The starting design was a 65-residue minibinder that laid two helices and the loop between them against a largely helical face of its target, a Big-1 domain-containing protein from Pseudomonadota. All structures and binding effects described here came from computational prediction, and none from laboratory measurement.

Target: MAVNYAAALKTARMQAVADAIDAGSGPGTLEIATTGFASVLAILTLADPCGTVSGSVLTLDTTPAIEDSAANATGTAAVARIKDSNGNVIVNNLTVGTSATDIVLTSTSITTGQLVQVTSATFTHAT

Starting design: MSEEEFEEFLDEMDEDMDEMFDEFPMSSSLLEKYLQYLFKAFGLTPEQQEKVKKRAEERMKEKMQ

In silico complex, binder last:
């Protein structure tokens, strides 16, 4: 019987990532921005613990909602990143869209003062 | 773990770390957490654990340049 090291390694990696997001004295944040992080559109507070790892997938906890009650700027959401409570980037270059992206929003068109709420946030080991 | 199994494990770990560096900013803190979970998940001897730690640290240094 062959041992599947790859699956267990991927789980360990994602567990380490989740722990890194939760590091420090408070919850991490999700920043949503225009292409190349040229303009940060919204900053959303994550749960603490931020989510759960199943297999090689980290799924962020959306209960309570991951949201920014008033967006910081107007623009098209294209990329995201996750920081720990000290501002260190733990996950970079997350994709943003309305389906089949790491971060899913109802709409990528964001206007200053708008409620921004994540519909789903899942990500895994890049292949 | 047998030495044959350990060599296969190291090959898989190398690939996993390369993929991890492509996706996540690597830091000493993240590496330490990764190793803690690896040691919980795999039956490595103390000597094998030391080899894994040394190999992972060297690989991180190479990627950080």
């Amino acid at each position: 019987m062959a041992v599947n090291y790859a699956a267990a390694l991927k789980t360990a990696r994602m567990q380490a990532v989740a722990d890194a997001i939760d590091a420090g004295s408070g919850p991490g944040t999700l920043e949503i921005a225009t292409t190349g992080f040229a303009s940060v559109l919204a900053i959303l507070t994550l749960a603490d613990p931020c989510g759960t790892v199943s297999g090689s997938v980290l799924t962020l906890d959306t209960t309570p909602a991951i949201e920014d009650s008033a967006a910081n700027a107007t623009g098209t959401a294209a990329v995201a990143r996750i920081k720990d409570s000290n501002g260190n980037v733990i996950v970079n270059n997350l994709t943003v869209g309305t389906s089949a992206t790491d971060i899913v929003l109802t709409s990528t068109s964001i206007t200053t003062g708008q409620l921004v709420q994540v519909t789903s946030a899942t990500f895994t080991h890049a292949t | 773990m047998s030495e044959e199994e350990f060599e296969e494990f190291l090959d898989e770990m190398d690939e996993d770390m390369d993929e991890m560096f492509d996706e996540f900013p690597m830091s000493s803190s993240l590496l330490e957490k990764y190793l803690q979970y690896l040691f919980k998940a795999f039956g490595l001897t103390p000597e094998q654990q030391e080899k894994v730690k040394k190999r992972a640290e060297e690989r991180m240094k190479e990627k950080m340049q």

The binder's first helix ran along the target's Tyr5, Leu9 and Arg13, with Asp16 and Glu19 forming salt bridges to that arginine. Its connecting loop reached the target's Met14, Val17 and Val89 to Val91, and its second helix covered an alanine-rich stretch around the target's Asp19. Each step tested one swap in the binder against the working design, the best version up to that point.

The first step put asparagine in place of Tyr37, a second-helix residue that lay against the target's Ala12, Gln15, Ala16 and Asp19 and hydrogen-bonded to the aspartate. The predicted outcome for engagement of the target was an improvement. Asn37 kept the hydrogen bond and the contacts with Ala12 and Gln15, suggesting that a compact, neutral donor served Asp19 without needing room for a ring. This became the working design.

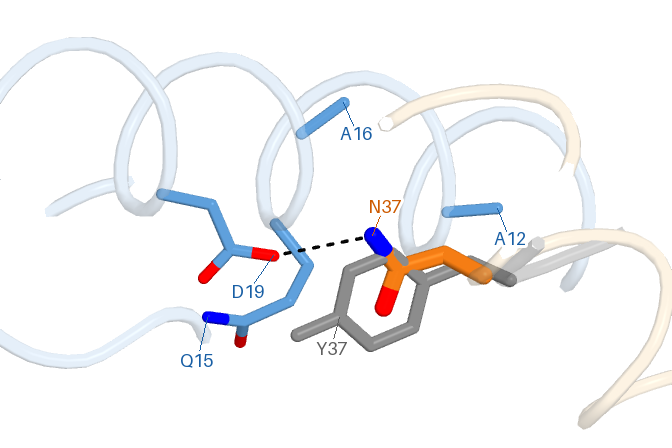
Asparagine in place of Tyr37 near the target's Ala12, Gln15, Ala16 and Asp19, with the old side chain gray, the new one orange and target residues blue. These views use one predicted model apiece and draw its polar contacts as dashes; the text counts only contacts that most of the models share.

Next came tyrosine in place of Phe42, which sat just past the second helix against the target's Tyr5, Ala8 and Leu9. With this swap introduced, predicted binding declined sharply. Tyr42 kept those neighbors and added hydrogen bonds to the backbone of Tyr5 and Leu9, but these may not have repaid the cost of drawing a hydroxyl out of water into a nonpolar patch.

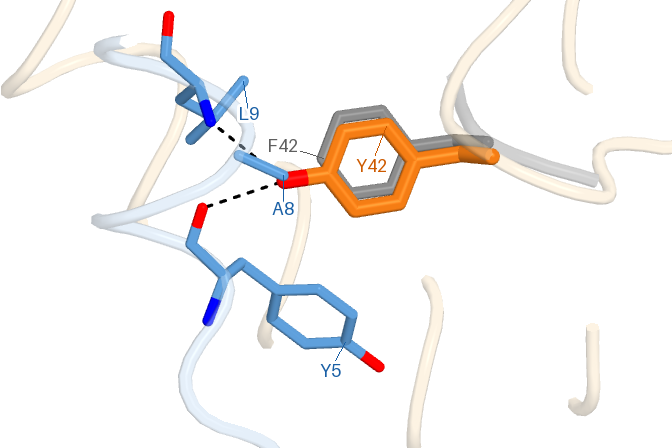
Tyrosine in place of Phe42, with the target's Tyr5, Ala8 and Leu9.

Arginine in place of Glu19 reversed a first-helix charge that had paired with the target's Arg13. All told, the variant was predicted to bind about as before, and it was not kept. Arg19 reached the target's Ala126 and the backbone of Thr127, while the binder's Glu23 gained a hydrogen bond to the backbone of Ala126. These contacts may have offset the lost salt bridge.

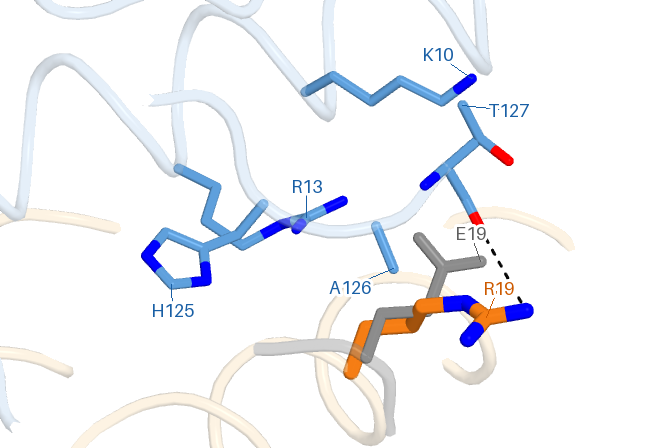
Arginine in place of Glu19, with the target's Arg13, Ala126 and Thr127.

Phenylalanine was then tried in place of Glu23, which rested on the target's His125 from the end of the first helix. The binder bearing it was expected to stick less well than the working design. The ring only grazed the target's Asn92 and was probably left exposed, a cost that a new salt bridge from the binder's Glu19 to the target's Lys10 did not cover.

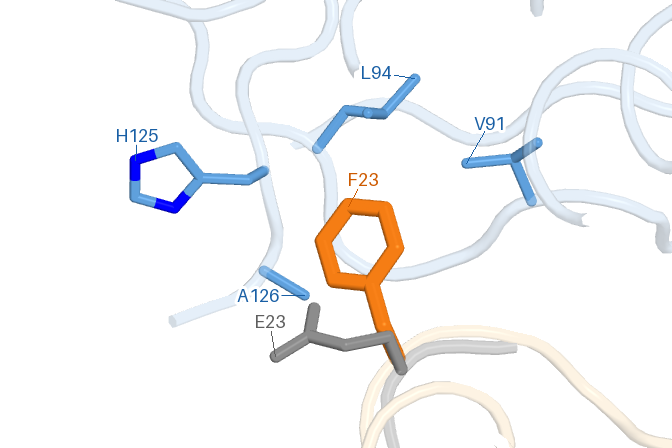
Phenylalanine in place of Glu23, with the target's Val91, His125 and Ala126.

On the second helix, tyrosine went in place of Leu38, which touched the target's Leu9. Against the working design, this was predicted to leave a much poorer binder. The complex could not be modelled reliably, so there were no contacts to interpret, though the ring may have been too bulky for the site.

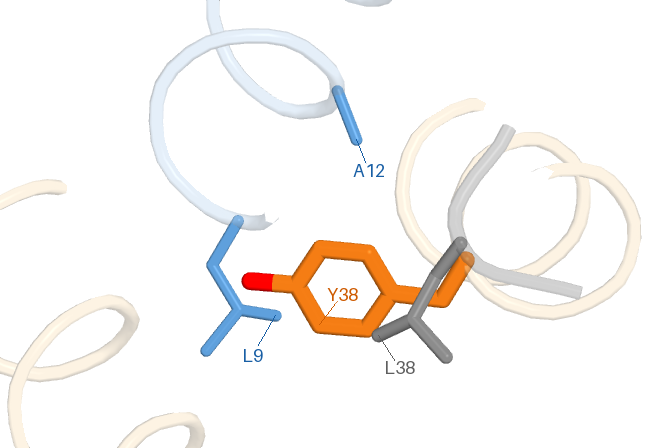
Tyrosine in place of Leu38, with the target's Leu9 and Ala12.

Valine in place of Asp16 altered a first-helix residue that touched the target's Leu9 and formed a salt bridge with Arg13. The prediction marked this variant as strongly affinity-lowering. Val16 met the target's Ala6, Leu9 and Lys10. The binder's Glu23 took over pairing with Arg13 from Asp16 and Glu19, and its Phe24 left the target's Met14 and Val17. The aspartate's bridge had probably helped position the binder.

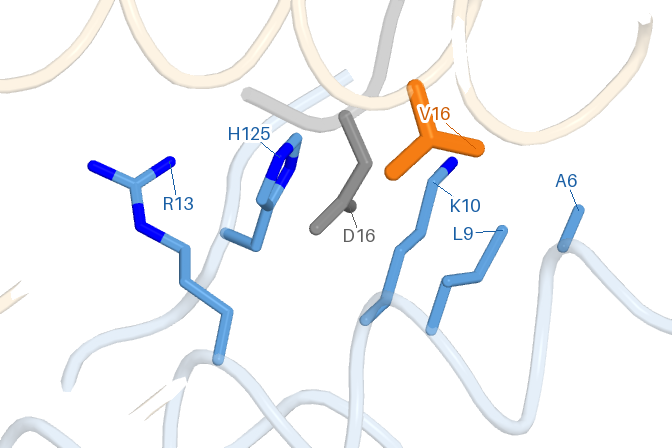
Valine in place of Asp16, with the target's Ala6, Leu9, Lys10 and Arg13.

One helical turn along, tyrosine was put in place of Met20, which lay against the target's Arg13. The computed outcome for target engagement was a large loss. Tyr20 touched both Arg13 and Val17, but the binder's Pro25 came away from the target's Val89. A rigid ring seemed unable to fit as the flexible methionine had.

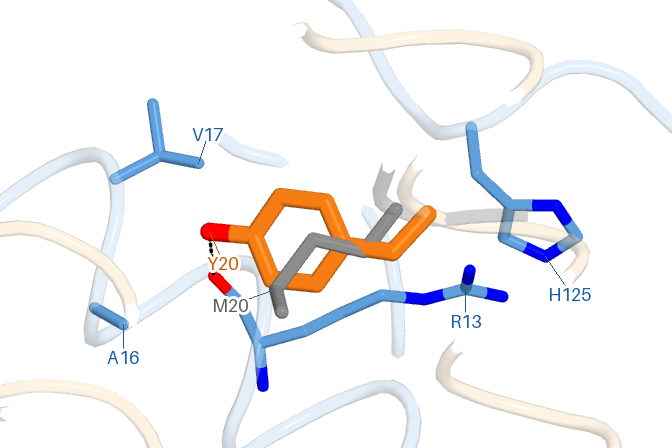
Tyrosine in place of Met20, with the target's Arg13 and Val17.

Near the start of the first helix, tryptophan went in place of Glu5, which only brushed the target's Tyr5. Once it was introduced, predicted binding fell steeply. Trp5 found no consistent partner on the target, and the contacts did not explain so large a drop.

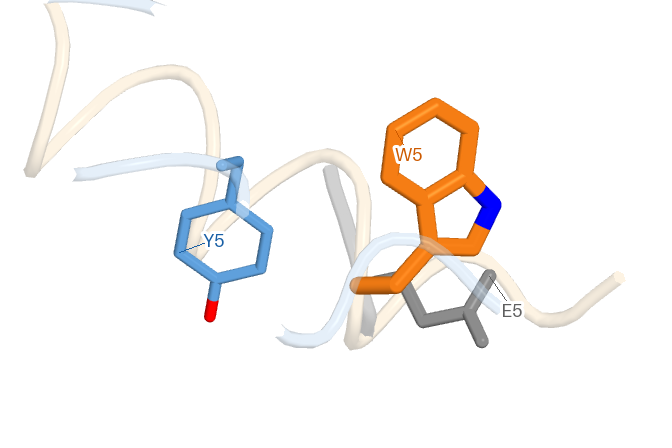
Tryptophan in place of Glu5, with the target's Tyr5.

The next step put aspartate in place of Asn37, which touched the target's Ala12 and Gln15 and hydrogen-bonded to Asp19. Overall, this variant was predicted to bind far more weakly. Asp37 kept the first two neighbors but set a negative charge beside Asp19. Tyrosine and asparagine could both donate a hydrogen bond there, whereas aspartate probably repelled its partner, so Asn37 stayed.

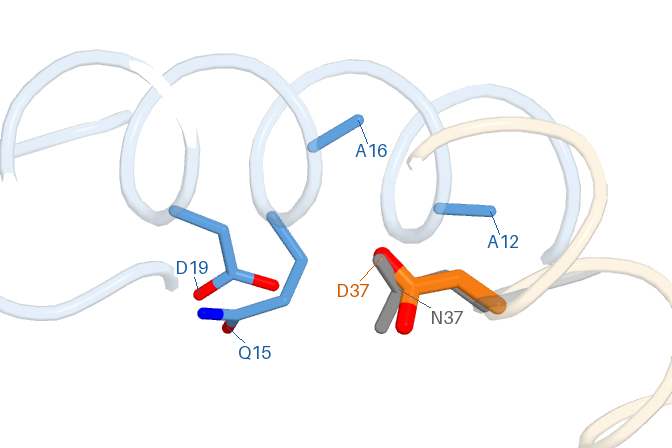
Aspartate in place of Asn37, with the target's Ala12, Gln15 and Asp19.

Phenylalanine in place of Lys33 changed a second-helix residue lying across the target's Ala16, Asp19 and Ala20. The binder carrying it was predicted to hold the target better than the working design. Phe33 kept those contacts and extended to the target's Ala23. The lysine had formed no salt bridge with Asp19, and a flat, nonpolar ring likely covered the small alanines more effectively. The working design now carried Phe33 and Asn37.

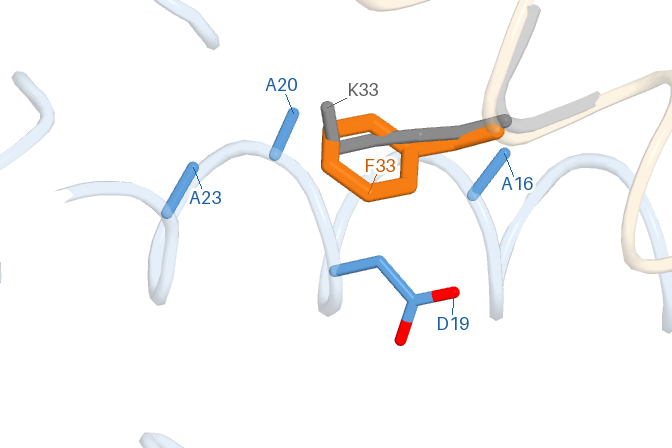
Phenylalanine in place of Lys33, with the target's Ala16, Asp19, Ala20 and Ala23.

Glutamate in place of Asp16 lengthened the side chain that touched the target's Leu9 and paired with Arg13. Relative to the working design, the predicted result was a poorer binder. Glu16 lay against the target's Ala6, Leu9 and Lys10 and bridged to the lysine instead. Both replacements here gave up Arg13, suggesting that aspartate's reach mattered along with its charge.

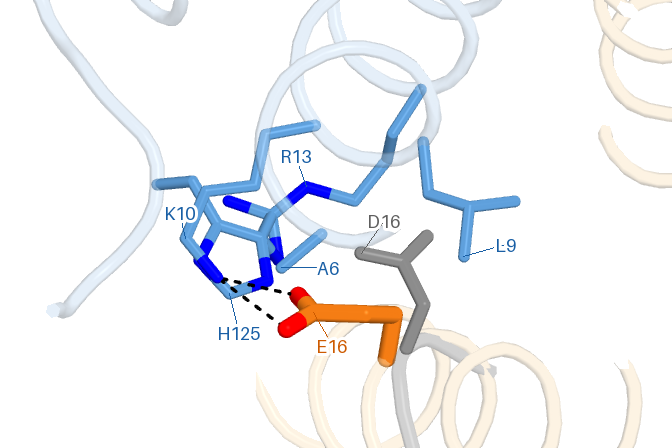
Glutamate in place of Asp16, with the target's Leu9, Lys10 and Arg13.

In the connecting loop, leucine was tried in place of Phe24, which nestled among the target's Met14, Val17, Val91 and His125. The swap was classed as lowering predicted affinity. Leu24 kept Val17 and His125 and touched Arg13, but missed Met14 and Val91, while the binder's Pro25 lost the target's Val89. Leucine was probably too small to fill this site.

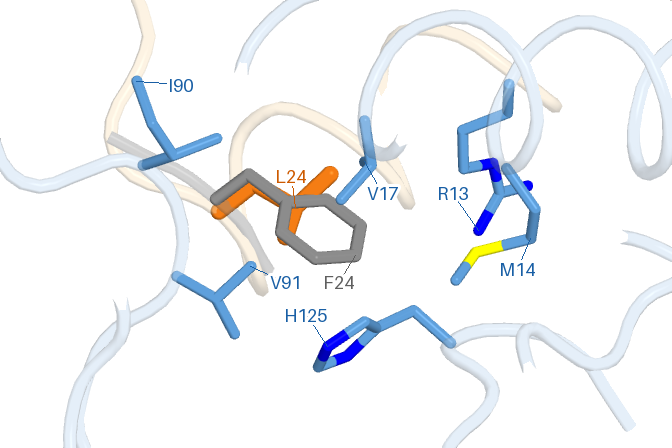
Leucine in place of Phe24, with the target's Met14, Val17, Val91 and His125.

Valine then went in place of the neighboring Pro25, which rested on the target's Val89 and Ile90. For engagement of the target, the modelled outcome was a loss. Val25 kept both contacts and added a backbone-to-backbone hydrogen bond with Ile90, but the binder's Tyr34 lost the target's Ala12. Proline's hold on the loop's shape may have been worth more than the new bond.

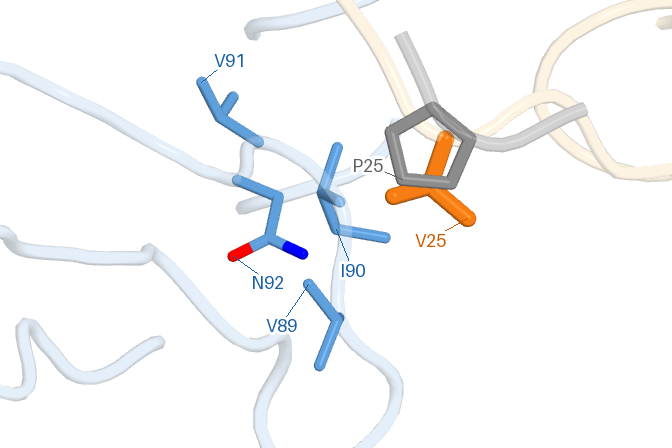
Valine in place of Pro25, with the target's Val89 and Ile90.

Glutamine in place of Glu12 neutralized a first-helix residue that leaned on the target's Tyr5. With it in the working design, predicted binding held roughly steady, and the swap was set aside. Gln12 hydrogen-bonded to the backbone of the target's Val3, Tyr5 and Ala6, while the binder's Leu38 lost the target's Leu9. The gains and the loss may have cancelled.

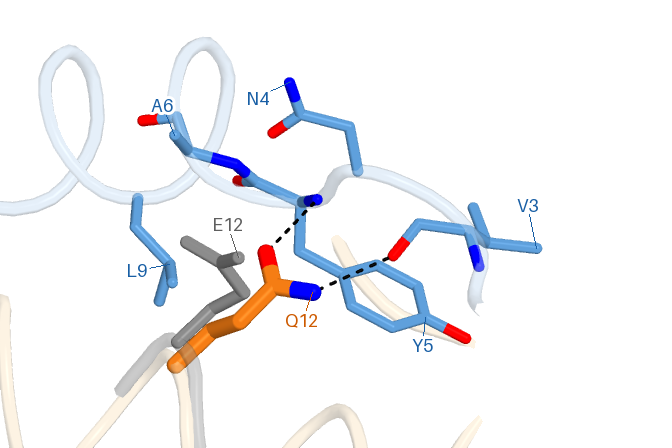
Glutamine in place of Glu12, with the target's Val3, Asn4, Tyr5 and Ala6.

Early in the second helix, phenylalanine was put in place of Leu30, which contacted the target's Ala16 and Val17. All told, the variant was expected to bind much more weakly. Phe30 touched the same residues, but the binder's Phe24 lost the target's Met14 and Val17, and its Phe9 lost Leu9. The extra bulk probably pushed other hydrophobic side chains out of position.

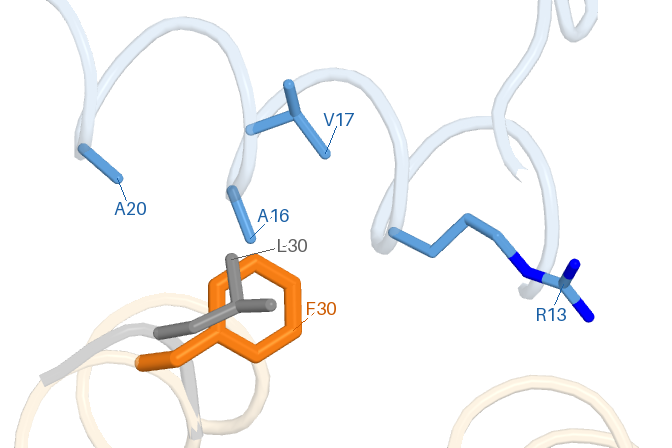
Phenylalanine in place of Leu30, with the target's Ala16 and Val17.

Asparagine in place of Met20 offered a short, polar side chain where methionine had lain along the target's Arg13. The resulting binder was predicted to stick far worse than the working design. Asn20 touched Arg13 and His125, but the binder's Glu19 lost its salt bridge and its loop lost the target's Met14 and Val89. Taken with the tyrosine result, this suggested a need for a slender, nonpolar side chain.

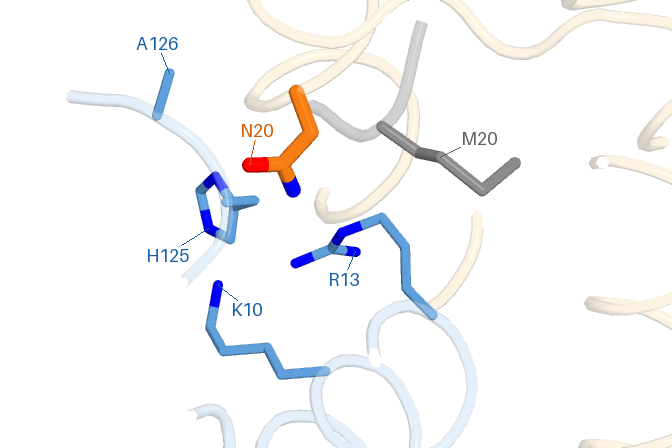
Asparagine in place of Met20, with the target's Arg13 and His125.

Glutamine was next put in place of Tyr34, a second-helix residue set against the target's Ala12 and Arg13. Compared with the working design, this was computed to make a much poorer binder. No dependable bound arrangement emerged, leaving the cause uncertain, though glutamine lacked the broad ring that had covered those residues.

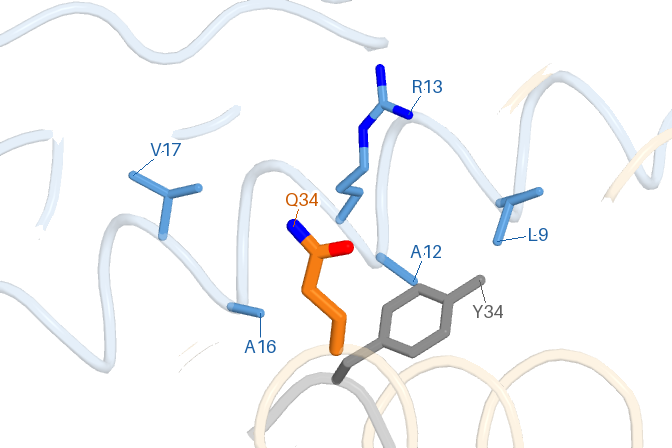
Glutamine in place of Tyr34, with the target's Ala12 and Arg13.

Phenylalanine in place of Leu38 returned to the contact with the target's Leu9. This variant was rated as greatly lowering predicted affinity. Phe38 reached both Leu9 and Ala12, but the binder's Tyr34 lost that alanine and its Phe24 lost the target's His125. Since tyrosine had also fared badly, ring bulk was a likelier problem than the hydroxyl alone.

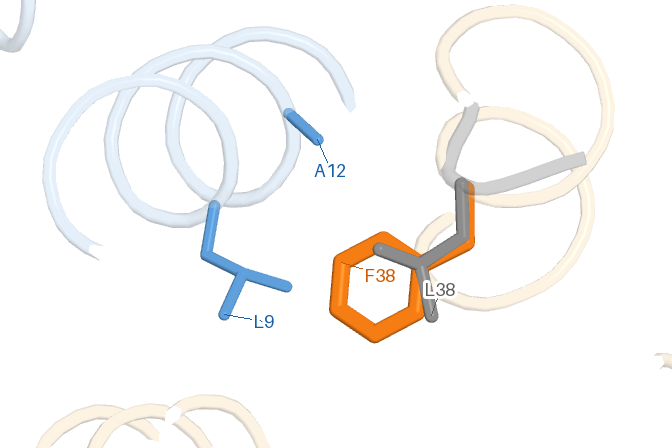
Phenylalanine in place of Leu38, with the target's Leu9 and Ala12.

Aspartate was tried in place of Phe33, which spanned the target's Ala16, Asp19, Ala20 and Ala23. The predicted effect on engagement was a large loss. Asp33 touched only Ala16, and the binder's Asn37 lost its hydrogen bond to the target's Asp19. Shorter than lysine or phenylalanine, aspartate likely left the alanines uncovered while bringing like charges together.

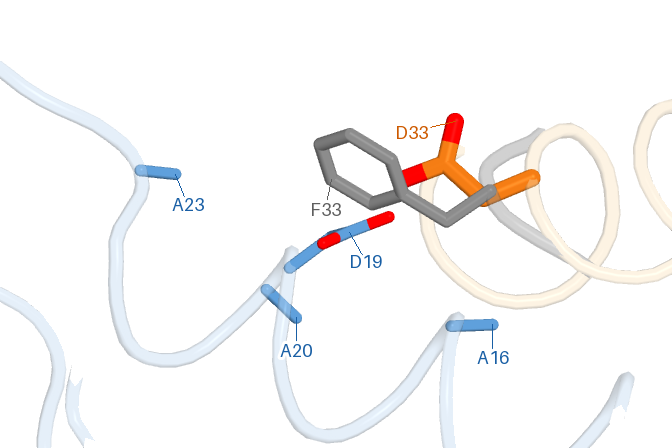
Aspartate in place of Phe33, with the target's Ala16, Asp19, Ala20 and Ala23.

The best design overall therefore had asparagine in place of Tyr37 and phenylalanine in place of Lys33. It was predicted to bind far better than the starting design, with a confidently modelled interface.

Final design: MSEEEFEEFLDEMDEDMDEMFDEFPMSSSLLEFYLQNLFKAFGLTPEQQEKVKKRAEERMKEKMQ

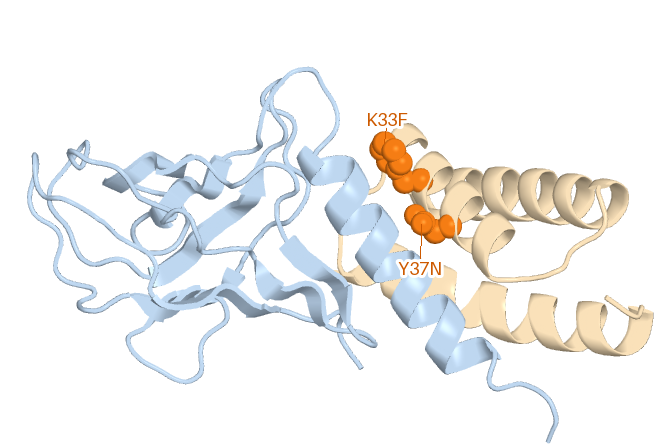
The whole final complex, with the target pale blue, the binder pale orange and the swapped side chains, Phe33 and Asn37, as orange spheres.

For this target, the predictions favored closely fitted hydrophobic side chains with precisely placed polar partners. Around the target's Asp19, they favored an aromatic ring at binder position 33 to cover the alanines and a small, neutral hydrogen-bond donor at 37, with no negative charge at either. Around the target's Arg13, they favored the binder's short, acidic Asp16, flexible Met20 and aromatic Tyr34, while its Glu19 was replaceable, as was Glu12 farther along the helix. Toward the target's Met14, Val17 and Val89 to Val91, they favored a loop with the full-sized Phe24 and the rigid Pro25. Toward its Tyr5, Ala8 and Leu9, they favored Phe42 with no added hydroxyl.

The swaps to avoid, by these predictions, were rings in place of the binder's Met20, Leu30 or Leu38, and large hydrophobic residues at its peripheral positions 5 and 23. New hydrogen bonds alone did not improve predicted binding, and many unfavorable swaps kept their local contacts while loosening others, especially those of the binder's loop.